# A nanobody against a viral helix-turn-helix protein

The target is a helix-turn-helix protein from unclassified Dolichocephalovirinae, or possibly one domain of it: MPRPIDQRVSDHVGAVVAETREKRGLSRAELARGMGISEVAMHHYEKGNRRITVDNLFTLASLLGKPVSHFYKGLEIEGPAALTPAPRAKVKTSA

The starting nanobody is: QVQLQESGGGLVQAGGSLRLSCAASGNSLRNNAMGWYRQAPGKEREFVAAISVLGTTVYADSVKGRFTISRDNAKNTVYLQMNSLKPEDTAVYYCASLQNDYWGQGTQVTVSS

Here is the predicted structure of the unmutated complex.
């Protein structure tokens, strides 16, 4: 079974793949054939039941005409606020 | 930006062949996924074929085995070779740049029985 974070990522990326494919007017079977995979494998990718390999994601992005980052849109990595340099004399009082 | 112009349409008898061209001006198509769509009278525009930046192709079920999409980056042109044409292939054919949502003006293909 995938870890909880893997499942959230897989669900999100799969949903964006399905949405983007539908906007392009491709059936699941048509896209799967273009990728050289089975329609069942494509279904599992779209449902988040199977992790998409990095090379398959690249191929999907290429076929759908989107940058790879498109499939992560709306999926936030916890911000590295501790990595952002603090301004010096930054905070002054409220009140 | 890129302008797309289709050509090569016309009247052809069933069983015949046509080759459509989609020439781009303005910018190179080298880094764009390209597609062909068609729209028959009274119907919604439907997917026909696409070619990725890497040259991987995908086809609608209705045209697989009969149509071939290709690209010539040196000529900044995408092609659709249409063989074994059927009356149901009659439509206006549109070339599209998928990353930019740019569309050509279309070329009419009419297949008579």
């Amino acid at each position: 079974m995938p870890r909880p974070i893997d499942q959230r990522v897989s669900d999100h990326v799969g949903a964006v793949v399905a949405e983007t494919r539908e906007k392009r007017g491709l059936s699941r079977a048509e896209l799967a054939r273009g990728m050289g995979i089975s329609e069942v494998a494509m279904h599992h990718y779209e449902k988040g039941n199977r992790r998409i390999t990095v090379d398959n994601l690249f191929t999907l992005a290429s076929l759908l005409g989107k940058p790879v980052s498109h499939f992560y849109k709306g999926l936030e990595i916890e911000g590295p606020a501790a990595l952002t340099p603090a301004p010096r004399a930054k905070v002054k009082t409220s009140a | 930006q890129v302008q797309l112009q289709e050509s090569g349409g016309g009247l052809v008898q069933a069983g015949g062949s046509l080759r459509l061209s989609c020439a781009a001006s303005g910018n190179s198509l080298r880094n764009n996924a390209m597609g062909w769509y068609r729209q028959a009278p009274g119907k919604e525009r439907e997917f026909v074929a696409a070619i990725s930046v890497l040259g991987t192709t995908v086809y609608a079920d209705s045209v697989k085995g009969r149509f071939t999409i290709s690209r010539d980056n040196a000529k900044n042109t995408v092609y659709l070779q249409m063989n074994s044409l059927k009356p149901e292939d009659t439509a206006v054919y549109y070339c599209a740049s998928l990353q930019n949502d740019y569309w050509g003006q279309g070329t009419q293909v009419t297949v008579s029985s």

Residues are numbered sequentially along each chain, without an antibody numbering scheme. All structures and binding effects here are computed predictions, and none is measured.

The site is mostly helical. The nanobody's CDR2 lies against the target's Leu26, Gly34, Phe58, Ser62 and Leu63, while its framework reaches target Arg24, Gly25, Leu26, Glu30 and Arg33. CDR3 meets target Arg24 and Gly65. Each variant is built on the baseline, the best design so far, and compared with it.

## CDR2 and the neighbouring CDR1

We begin by changing binder valine 58 to lysine. The valine rests against target Leu26, Glu30, Gly34 and Leu63. The substitution is predicted to weaken binding, and the variant has no reliable docked position. A long, charged side chain probably fits poorly between the target leucines, even with a glutamate nearby.

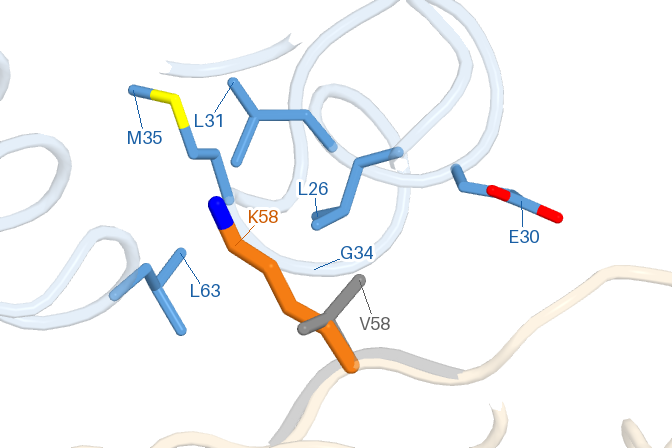
Valine 58 to lysine, overlaid on the baseline pose near target Leu26, Glu30 and Leu63, with the old side chain gray, the new one orange and target residues blue. In every panel, a dashed line is a polar contact in that particular model; a bond that most other predictions lack is treated as absent in the text.

Next, binder serine 52, which lies against target Ser62 and Leu63, goes to asparagine. Predicted binding improves. Asn52 keeps both contacts and adds a hydrogen bond to target Ser62, plausibly because its amide reaches farther than the serine hydroxyl. This variant becomes the baseline.

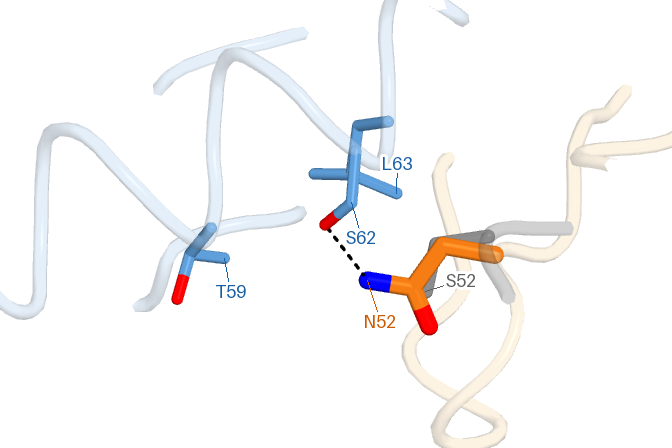
Serine 52 to asparagine, with target Thr59, Ser62 and Leu63.

In CDR1, binder asparagine 27, which has no lasting contact with the target, changes to glycine. The computed affinity trails the baseline's. Glycine makes no steady contact either, so the contacts offer no explanation, though a floppier loop is one possibility.

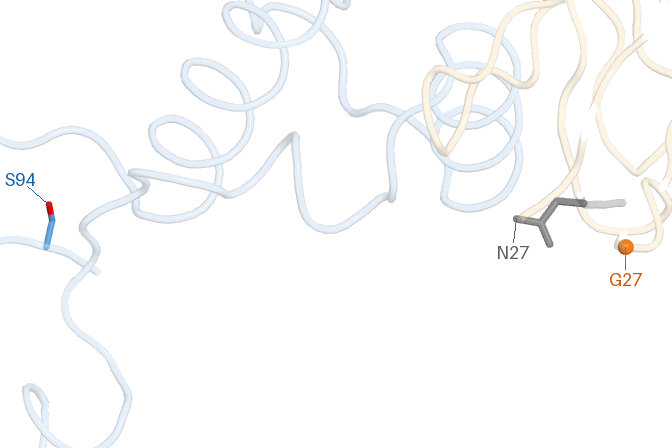
Asparagine 27 to glycine, with target Ser94.

Binder valine 58 to lysine is now tried alongside Asn52, where the valine touches target Leu26, Glu30 and Gly34. It sharply weakens predicted binding, again leaving the docking uncertain. The likely cost of burying a charge therefore applies in both backgrounds.

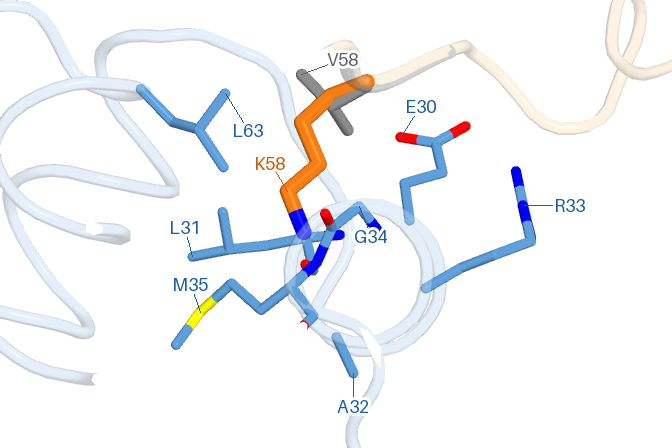
Valine 58 to lysine, overlaid on the baseline pose near target Glu30, Leu31, Gly34 and Leu63.

Binder asparagine 52, hydrogen-bonded to target Ser62 and touching Leu63, then goes to threonine. Modelled binding is severely impaired, and no dependable pose emerges. Threonine is polar too, but it is shorter and branches close to the backbone, so it may be unable to reproduce the amide's bond.

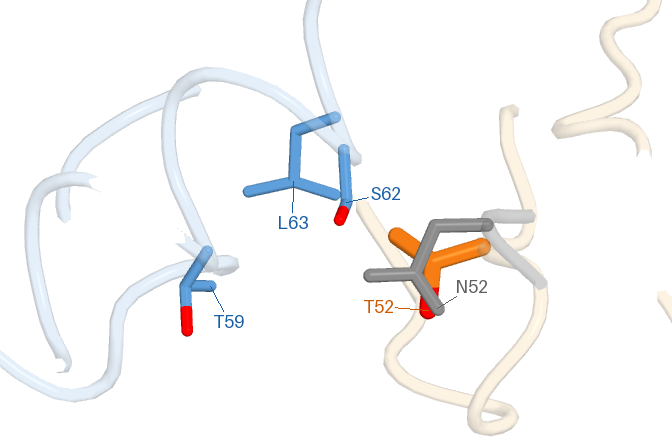
Asparagine 52 to threonine, with target Thr59, Ser62 and Leu63.

## CDR2 and CDR3 on either side of the site

One variant combines binder asparagine 52 to valine with leucine 98 to tryptophan. Asn52 bonds to target Ser62, while Leu98 leans on target Arg24 and hydrogen-bonds to it through its own backbone. The expected affinity falls below the baseline's, with no trustworthy pose. Valine cannot make the side-chain bond and tryptophan may be too bulky, but their effects cannot be separated.

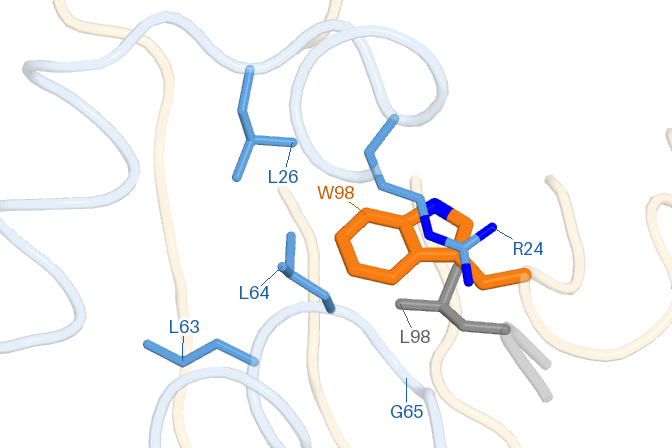
Leucine 98 to tryptophan, with target Arg24, Leu26, Leu63 and Gly65.

Another pairs binder threonine 56 to arginine with glutamine 99 to threonine. The original residues touch target Leu63 and Gly65, respectively. Together the substitutions leave predicted binding about the same. Arg56 keeps the Leu63 contact and hydrogen-bonds to the backbone of target Gly34 and Met35, whereas Thr99 only grazes Gly65. A gain may offset a loss, or neither may matter much. The baseline stays as it is.

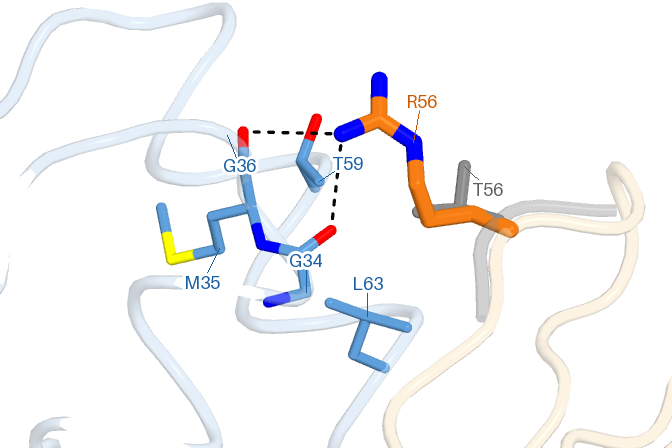
Threonine 56 to arginine, with target Gly34, Met35 and Leu63.

Binder threonine 56, still resting on target Leu63, next goes to aspartate alone. Binding is predicted to suffer. Asp56 only brushes target Gly34, Thr59 and Leu63. A carboxylate is probably a poor neighbour for a leucine, and it cannot donate hydrogen bonds to backbone carbonyls.

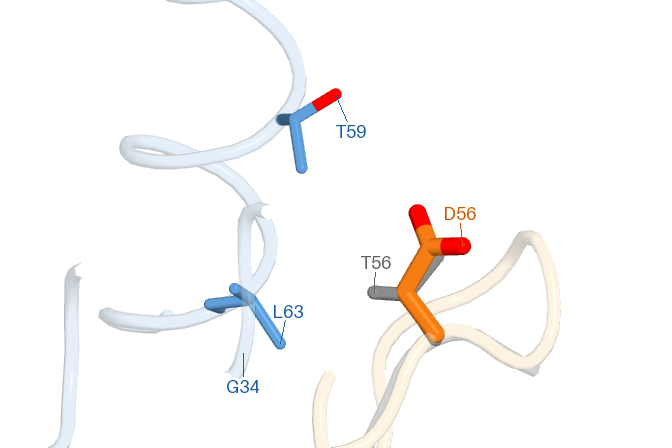
Threonine 56 to aspartate, with target Gly34, Thr59 and Leu63.

Binder leucine 98, the partner of target Arg24, changes to isoleucine. The computed affinity is far below the baseline's, and the complex has no well-defined arrangement. Since the two residues are isomers, shape is the likely issue: branching next to the backbone may disturb the fit or the backbone bond to Arg24.

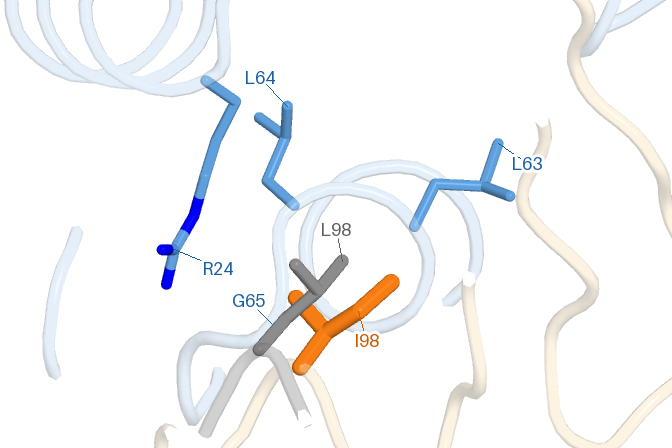
Leucine 98 to isoleucine, with target Arg24, Leu63, Leu64 and Gly65.

Binder threonine 56 to leucine comes with leucine 98 to arginine, replacing the residues that touch target Leu63 and Arg24. The pair greatly weakens predicted binding, and the nanobody cannot be placed with confidence. An arginine facing target Arg24 could be repelled, although Leu56 may also contribute.

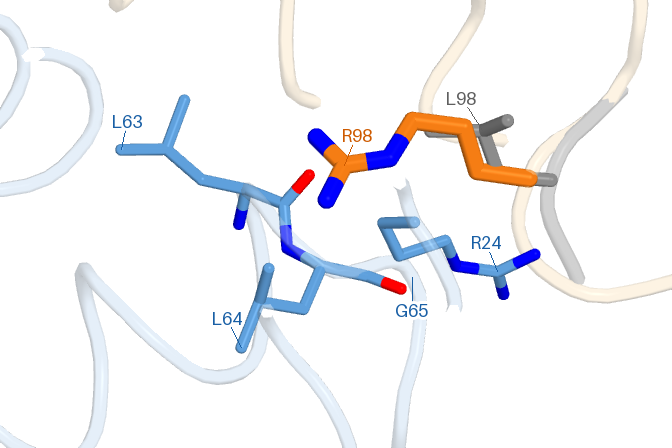
Leucine 98 to arginine, overlaid on the baseline pose near target Arg24, Leu63 and Gly65.

Then binder valine 58 goes to methionine and leucine 98 to glutamate. The valine meets target Leu26, Glu30 and Gly34, and the leucine meets Arg24. Modelled binding is badly impaired, without a reliable pose. Methionine stays nonpolar and glutamate could in principle pair with Arg24, so suitable polarity and charge do not seem enough. Either residue might be the wrong shape.

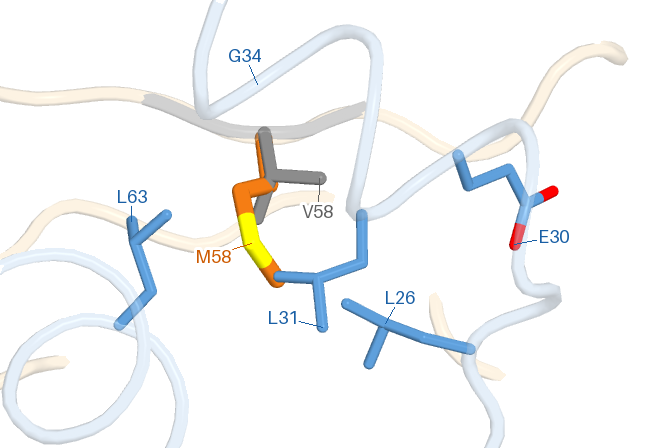
Valine 58 to methionine, overlaid on the baseline pose near target Leu26, Glu30, Leu31 and Leu63.

## The CDR2 loop and its flanking strands

Binder valine 53, which makes no persistent target contact, changes to proline. The predicted affinity far exceeds the baseline's. Pro53 only skims target Ser62, too little to explain the gain. Proline restricts the backbone, so it may hold the loop, including Asn52, in a shape that suits the target. This variant is the new baseline.

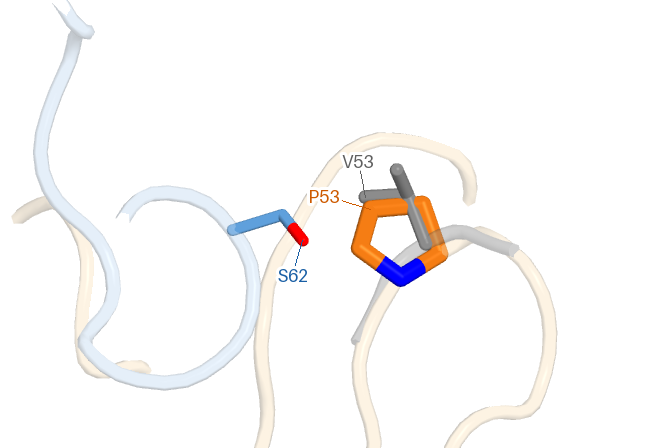
Valine 53 to proline, with target Ser62.

Binder tyrosine 59, whose backbone hydrogen-bonds to target Arg33, goes to phenylalanine. This leaves predicted binding essentially unchanged. The backbone bond survives, and the hydroxyl appears dispensable. The baseline keeps its tyrosine.

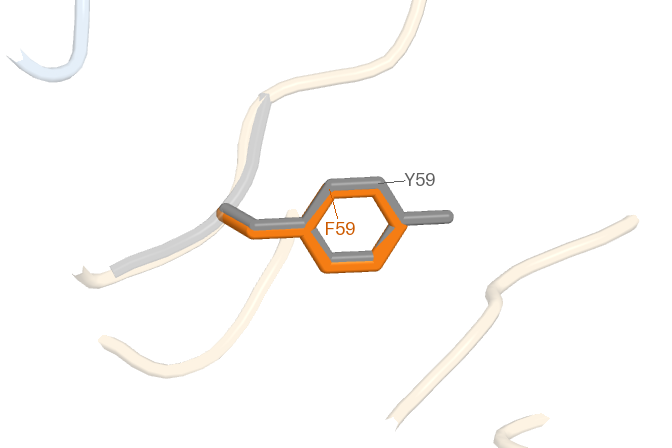
Tyrosine 59 to phenylalanine, with no target residue close enough to be drawn.

Binder alanine 50 to leucine is then combined with threonine 56 to arginine. The alanine just reaches target Leu63, and the threonine sits against it. Computed binding improves. Leu50 contacts both target Leu26 and Leu63, plausibly filling space the alanine leaves empty. Arg56 again touches Leu63 and bonds to the backbone of target Gly34 and Met35. Neither is tested alone, so the gain belongs to the pair, and both are carried forward.

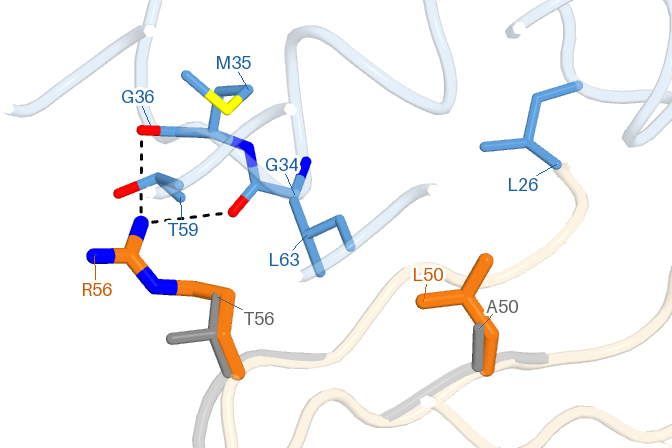
Alanine 50 to leucine and threonine 56 to arginine, with target Leu26, Gly34, Met35 and Leu63.

## Around the target's Leu63 and Arg24

Binder alanine 33 goes to serine and leucine 50 to aspartate. Ala33 lightly touches target Ser62, Leu63 and Gly65, while Leu50 spans Leu26 and Leu63. The expected affinity drops far below the baseline's, and the docking becomes uncertain. A charge between two leucines is the likelier cause, but the serine cannot be cleared.

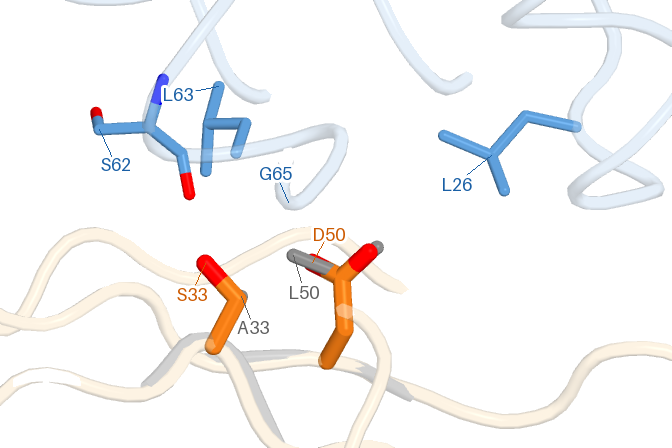
Leucine 50 to aspartate and alanine 33 to serine, overlaid on the baseline pose near target Leu26, Ser62, Leu63 and Gly65.

Binder tyrosine 59 to aspartate accompanies leucine 98 to valine. The original residues use their backbones to bond to target Arg33 and Arg24, respectively, and the leucine also lies against Arg24. The pair is predicted to weaken binding greatly, yet all these contacts persist. Elsewhere, binder Arg56 loses its bond to target Met35 but gains contact with Thr59, binder Val58 leaves target Leu31, and binder Phe47 picks up target Glu30. The interface seems to shift, though which substitution drives this is unclear.

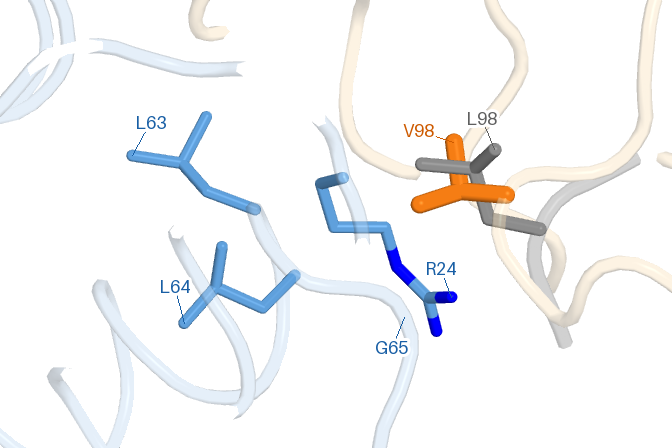
Leucine 98 to valine, with target Arg24, Leu63, Leu64 and Gly65.

Binder arginine 56 to tryptophan is paired with leucine 98 to proline. The arginine bonds to target Gly34 and Met35 and touches Leu63, and the leucine engages Arg24. Predicted binding is heavily impaired, with no convincing pose. Tryptophan is unlikely to replace both arginine bonds, and proline could distort the backbone facing Arg24, so either may be responsible.

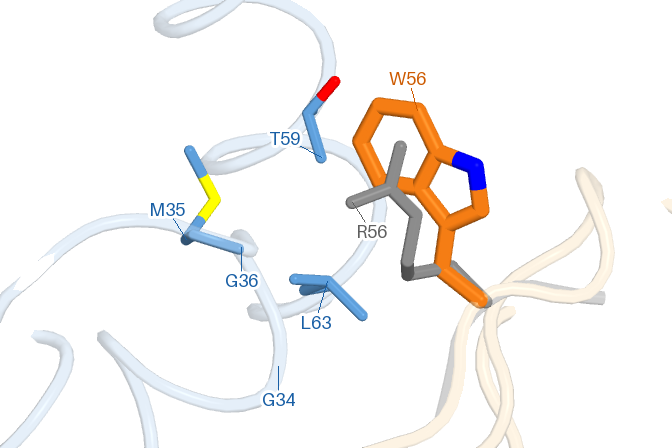
Arginine 56 to tryptophan, overlaid on the baseline pose near target Gly34, Met35 and Leu63.

Binder asparagine 52, bonded to target Ser62 and touching Leu63, changes to leucine. The modelled affinity trails the baseline's by a wide margin. Leu52 touches the same two residues but makes no hydrogen bond. Binder Arg56 also loses target Leu63, and binder Val58 loses target Leu26 and Leu31, while binder Phe47 gains target Glu30. Since leucine is close to asparagine in shape, the amide probably helps set the position of CDR2.

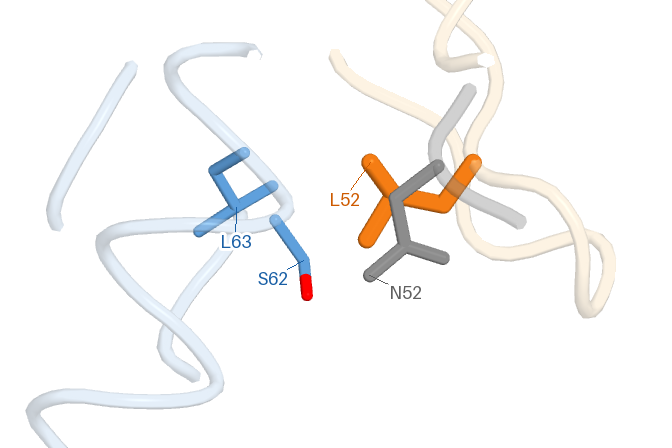
Asparagine 52 to leucine, with target Ser62 and Leu63.

## What the target wants from a binder

The best design carries Leu50, Asn52, Pro53 and Arg56. It has a confidently modelled interface and is predicted to bind far better than the starting nanobody.

Its sequence is: QVQLQESGGGLVQAGGSLRLSCAASGNSLRNNAMGWYRQAPGKEREFVALINPLGRTVYADSVKGRFTISRDNAKNTVYLQMNSLKPEDTAVYYCASLQNDYWGQGTQVTVSS

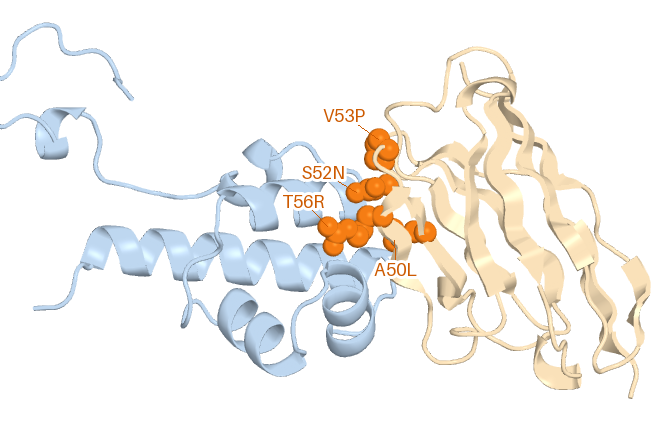
The final complex, with the target pale blue, the binder pale orange and the side chains that differ from the start as orange spheres.

The predictions favor nonpolar cover for the target's Leu26 and Leu63, supplied by binder Val58 and Leu50. Beside that patch they favor asparagine at binder position 52, bonding to target Ser62, and proline at 53, probably for loop shape. Arginine at 56 reaches the backbone of target Gly34 and Met35, although its benefit appears only together with Leu50.

At target Arg24, they favor keeping binder Leu98: every variant that replaces it fares worse, though only isoleucine is tested alone. Binder position 59 accepts either tyrosine or phenylalanine. Other contacts persist but go untested, including binder Tyr37 with target Arg24, Phe47 with target Gly25 and Leu26, Leu54 with target Phe58, and the salt bridge from binder Asp61 to target Arg33.

The predictions argue against lysine at binder position 58, aspartate at 56 and probably at 50, glycine at 27, and threonine or leucine in place of Asn52. Overall they favor a close nonpolar fit over the target's leucines, with well-placed hydrogen bonds around the rim.